Student: Which surface of the target, bacterial V-type ATP synthase subunit F, does this nanobody cover?
Target: MARLIVITDPDTALGFRLAGVEATEVTDRGEAAERLIALLRAREAGIVIYNEEYLSAVPERNRTAMEESLTPIFFAIPVARAAPLGAPREEYLARLLRRAIGYQLKIKR
Starting nanobody: QVQLQESGGGLVQAGGSLRLSCAASGRTFSTNAMGWFRQAPGKEREFVAAINWIGEPRYDADSVKGRFAISRDNAKNTVYLQMNSLKPEDTAVYYCAAGLLSSRITDASEPRYWGQGTQVTVSS

Tutor: It covers several helices and the strand and loop beside them, a mixture of hydrophobic and charged side chains. All structures and binding effects here are computed, not measured. Numbering runs sequentially along each chain, without an antibody scheme.

Student: Does W53K give the binder better affinity than the starting design, our running best?

Tutor: No, poorer predicted affinity. The binder's W53, in CDR2, rests against target F75, R99 and A100 and hydrogen-bonds to the A76 backbone. Lysine yields no reliable pose, perhaps because it brings positive charge to a largely hydrophobic site beside R99.

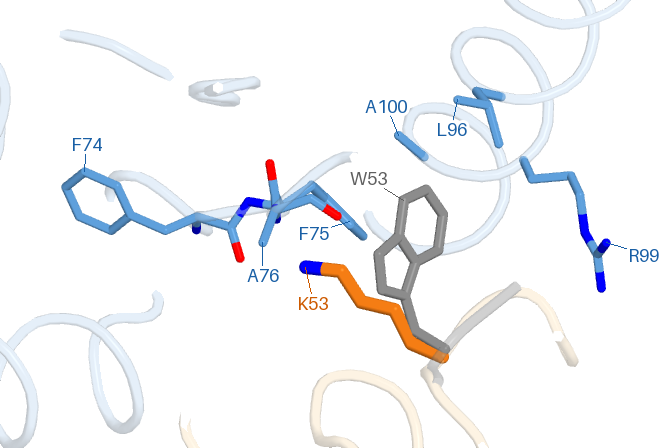
W53K overlaid on the earlier pose near target F75, A76 and R99, with the old side chain gray, the new one orange and target residues blue. The close-ups each come from a single predicted structure, whose polar contacts are dashed; the description keeps to bonds found in a majority of the models.

Student: Does the W53F variant bind more tightly or more loosely?

Tutor: More loosely, by prediction, and with an uncertain pose. Phenylalanine is aromatic but smaller, and lacks tryptophan's hydrogen-bond donor, so a ring alone seems insufficient.

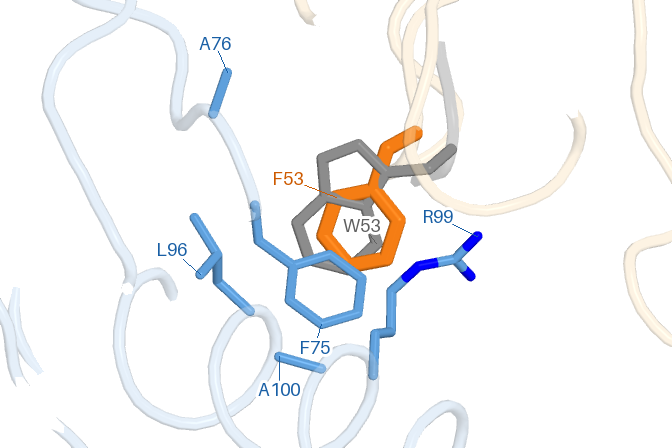
W53F beside target F75, A76 and R99.

Student: What is the effect of W53F with G55S and E110D?

Tutor: Negative, as modelled. Binder G55 only grazes target R99, while E110 in CDR3 forms a salt bridge with target R63. No dependable pose emerges, and W53F alone could account for that.

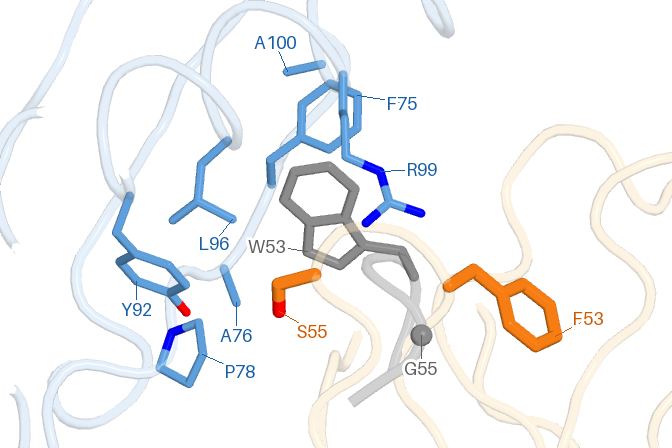
W53F and G55S overlaid on the earlier pose near target F75, P78 and R99.

Student: Would I regret ordering S30D, P57L and L101F together?

Tutor: Probably; predicted binding worsens. Binder S30 in CDR1 hydrogen-bonds to target Y103, P57 in CDR2 has no lasting contact, and L101 in CDR3 lies against target L55, R63 and E67. The variant's placement is too uncertain to reveal a cause.

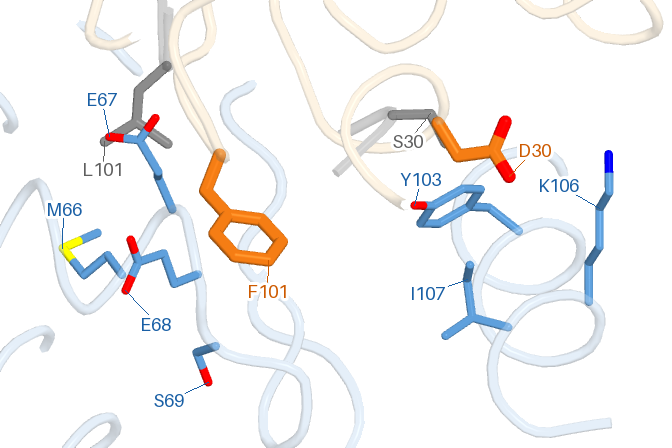
L101F and S30D overlaid on the earlier pose near target M66, E67 and Y103.

Student: Is binding preserved with W53L and R104Y?

Tutor: Yes, essentially preserved in the prediction, though the pose shifts. L53 settles against target Y92, R95, L96 and R99, while CDR3 position 104 gives up its salt bridges to target E52 and E53. New CDR1 contacts with target L70 and I73 may compensate. The starting design stays the running best.

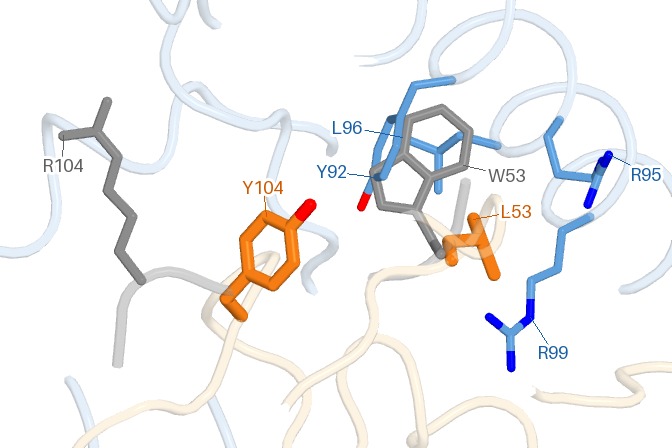
W53L near target Y92, R95, L96 and R99, from the W53L and R104Y variant, with the old binder overlaid on the new pose.

Student: I only have budget for improvements. Does L101H qualify?

Tutor: It doesn't; computed binding is flat. Histidine keeps touching target L55 and exchanges the R63 and E67 contacts for a hydrogen bond to the E52 backbone, apparently an even trade. We keep leucine.

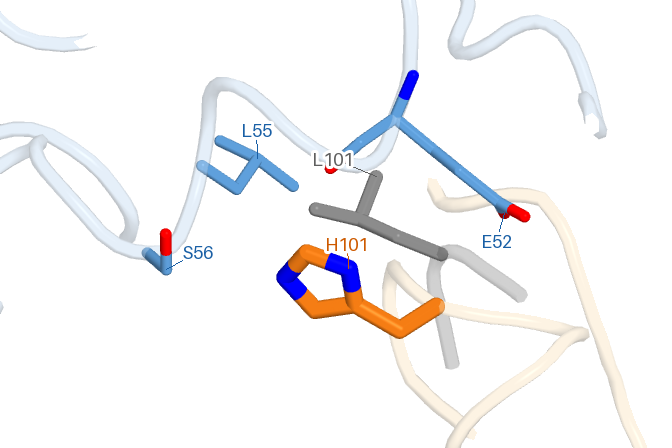
L101H near target E52 and L55, with the old binder overlaid on the new pose.

Student: Does S30Y give better affinity than the running best?

Tutor: Yes, better predicted affinity. Serine's hydrogen bonds to target Y103 go, but tyrosine lies against both F75 and Y103, plausibly burying more aromatic surface. This becomes the running best.

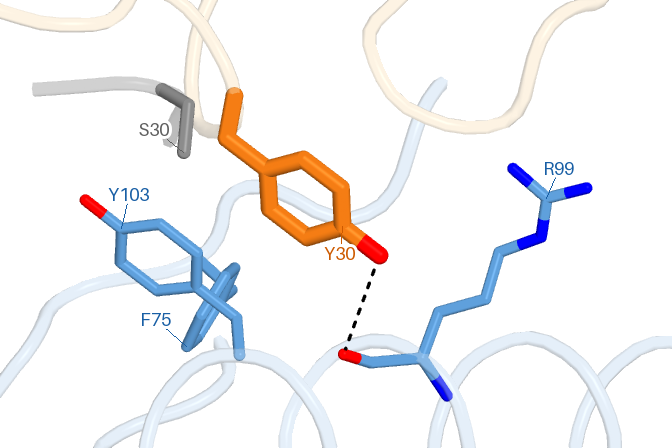
S30Y beside target F75 and Y103.

Student: With N32R, E56Y and L100R, is binding tighter or looser?

Tutor: Tighter, as modelled, in a shifted pose. Binder N32 and L100 hardly reach the target, whereas R32 in CDR1 forms salt bridges with target E67 and E68, and R100 in CDR3 with E60 and E67. In CDR2, Y56 replaces glutamate's hydrogen bond to target Y92 with packing against P84, Y92 and R95. Arginines suit that acidic helix, but this round cannot divide the credit. All three carry forward.

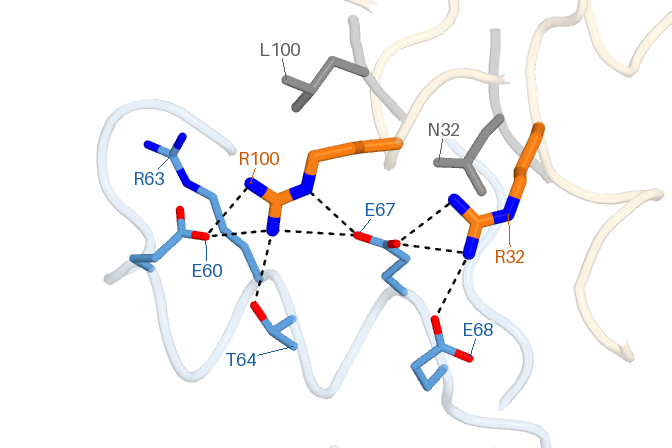
L100R and N32R facing target E60, E67 and E68.

Student: What about W53I, I54R and R112K?

Tutor: Negative, and strongly so in the prediction, with no trustworthy pose. The substitutions remove the binder's tryptophan, alter its R112 that pairs with target E67, and replace its I54, which nestles against target Y92, R95 and L96. Arginine there might be repelled by R95 and R99, but any of the three could contribute.

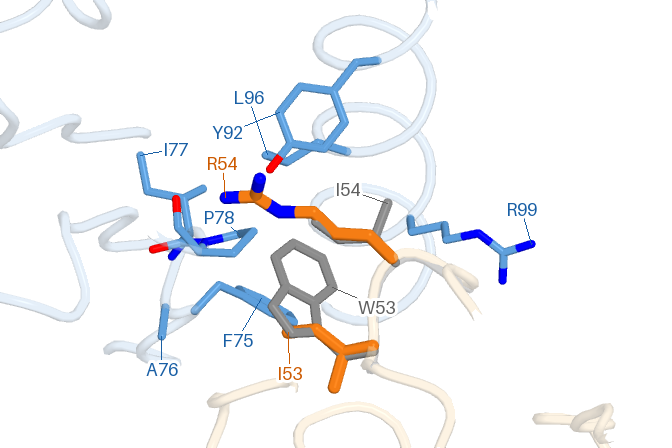
I54R and W53I overlaid on the earlier pose near target F75, Y92, L96 and R99.

Student: Would I regret ordering R58T?

Tutor: No, it is predicted to improve binding, and becomes the running best. Neither residue at this CDR2 position holds a target contact. Binder I54 regains target P78 and binder S102 loses a hydrogen bond to target E52, but the contacts don't clearly explain the gain.

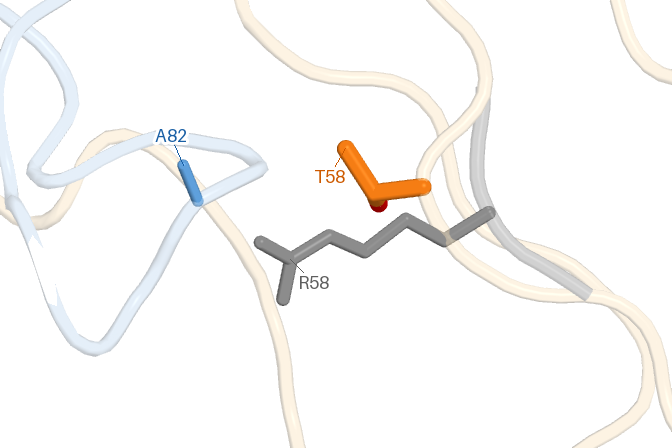
R58T with target A82.

Student: Is binding preserved with Y30W and N52D?

Tutor: No, predicted binding falls sharply. Binder Y30 by now hydrogen-bonds to target K106; tryptophan only packs against K106 and Y103. In CDR2, D52 gains a hydrogen bond to target Y92, but binder I54 loses its P78 contact and its hydrogen bond to R95. Burying an acid may be costly, though neither substitution is isolated.

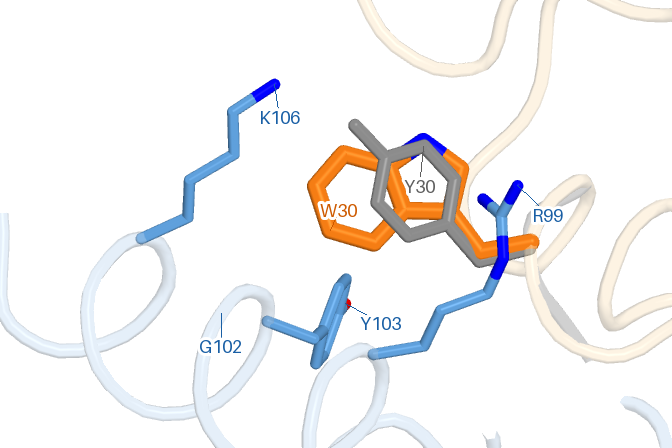
Y30W beside target Y103 and K106.

Student: Does Y30N with T106R qualify for my budget?

Tutor: It qualifies; computed binding goes up, and both carry forward. N30 still touches target Y103 but drops the hydrogen bond to K106. Binder position 106, in CDR3, makes no stable contact before or after. The contacts leave this gain unexplained.

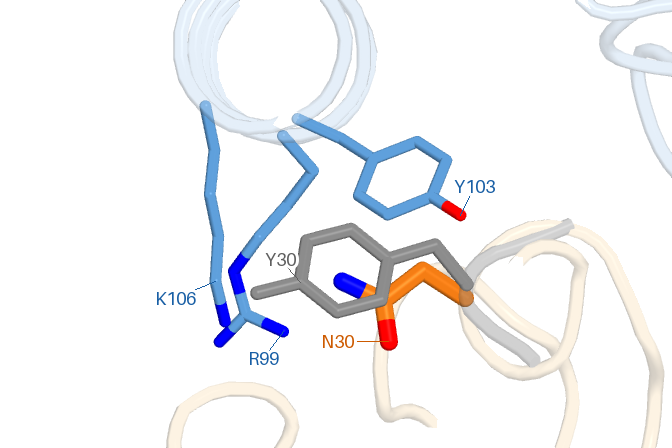
Y30N near target Y103 and K106.

Student: Does T28L give better affinity than the running best?

Tutor: No, about equal predicted affinity. This CDR1 threonine merely brushes the target. Leucine packs against target E68 and L70 and makes a backbone hydrogen bond to Y103, but binder R32 loses its salt bridge to E67, possibly cancelling the benefit. T28 stays.

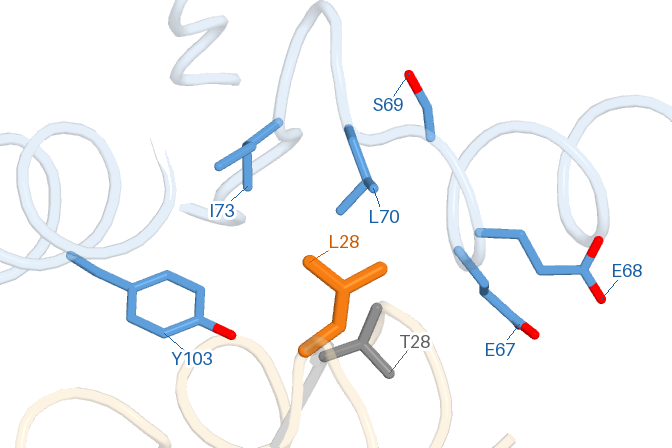
T28L near target E68, L70 and Y103.

Student: Does Y56E bind more tightly or more loosely?

Tutor: More loosely, in the prediction. Glutamate hydrogen-bonds to target Y92 and forms a salt bridge with R95, yet abandons P84. Binder I54 also loses target R95, and binder Y59 loses R81. Broad packing seems worth more here than a charge pair.

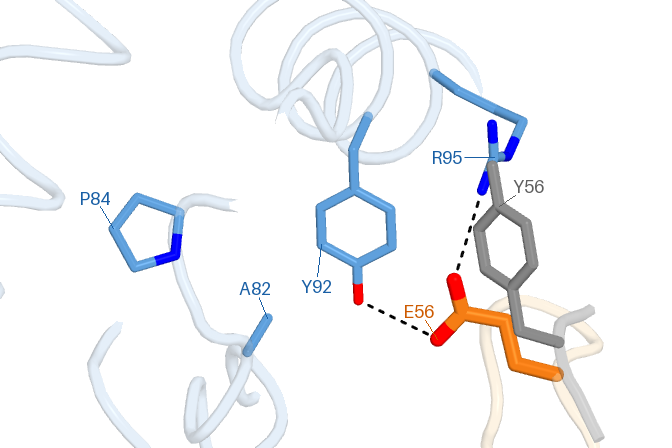
Y56E near target P84, Y92 and R95.

Student: What is the effect of N30R with Y56G?

Tutor: Negative, by a large predicted margin. R30 keeps target Y103 but brings its positive charge close to K106. G56 loses all of tyrosine's packing, and binder W53 and I54 shed contacts too. Repulsion and the missing ring may both matter.

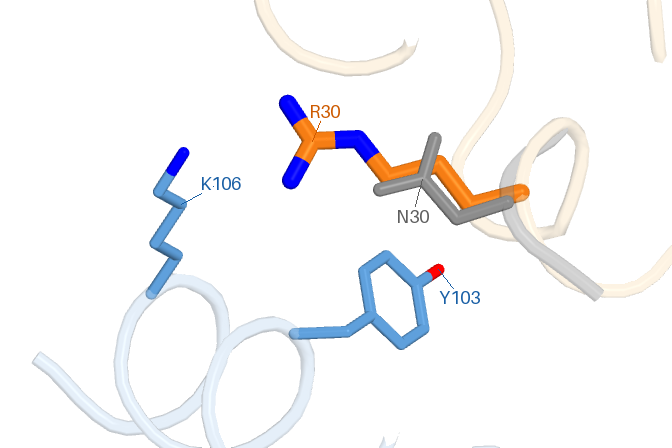
N30R beside target Y103 and K106.

Student: Would I regret ordering Y56H?

Tutor: Probably; modelled binding gets worse. Histidine touches target P84, Y92 and R95 as tyrosine does, though binder Y59 loses target R81. The smaller, more polar ring may fill the site less well.

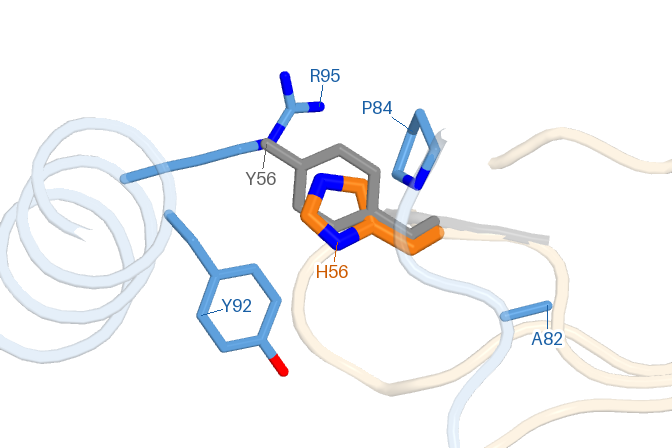
Y56H against target P84, Y92 and R95.

Student: Which design is best overall?

Tutor: The one from round 12, with S30N, N32R, E56Y, R58T, L100R and T106R relative to the start. It is predicted to bind far better than the start, with a confidently modelled interface.
Final nanobody: QVQLQESGGGLVQAGGSLRLSCAASGRTFNTRAMGWFRQAPGKEREFVAAINWIGYPTYDADSVKGRFAISRDNAKNTVYLQMNSLKPEDTAVYYCAAGRLSSRIRDASEPRYWGQGTQVTVSS

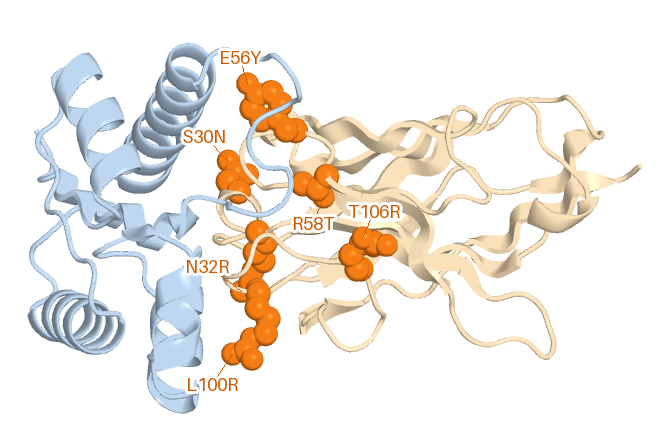
The final complex, with the target pale blue, the binder pale orange and side chains that differ from the start as orange spheres.

Student: So what does this target want from a binder?

Tutor: The predictions favor a hydrophobic CDR2 core: tryptophan at 53 against target F75, L96 and A100, isoleucine at 54 against P78 and Y92, and tyrosine at 56 across P84, Y92 and R95. The best design meets the acidic helix around target E60 and E67 with arginines at binder 32, 100 and 112, with leucine at 101 beside them. Binder position 30, facing target Y103, accepts tyrosine or asparagine, and threonine is favored over arginine at 58.

They disfavor lysine or phenylalanine at 53 and glutamate or histidine at 56. Glycine at 56, aspartate at 52, arginine at 54, and tryptophan or charge at 30 also warrant caution, although these appear only in combinations.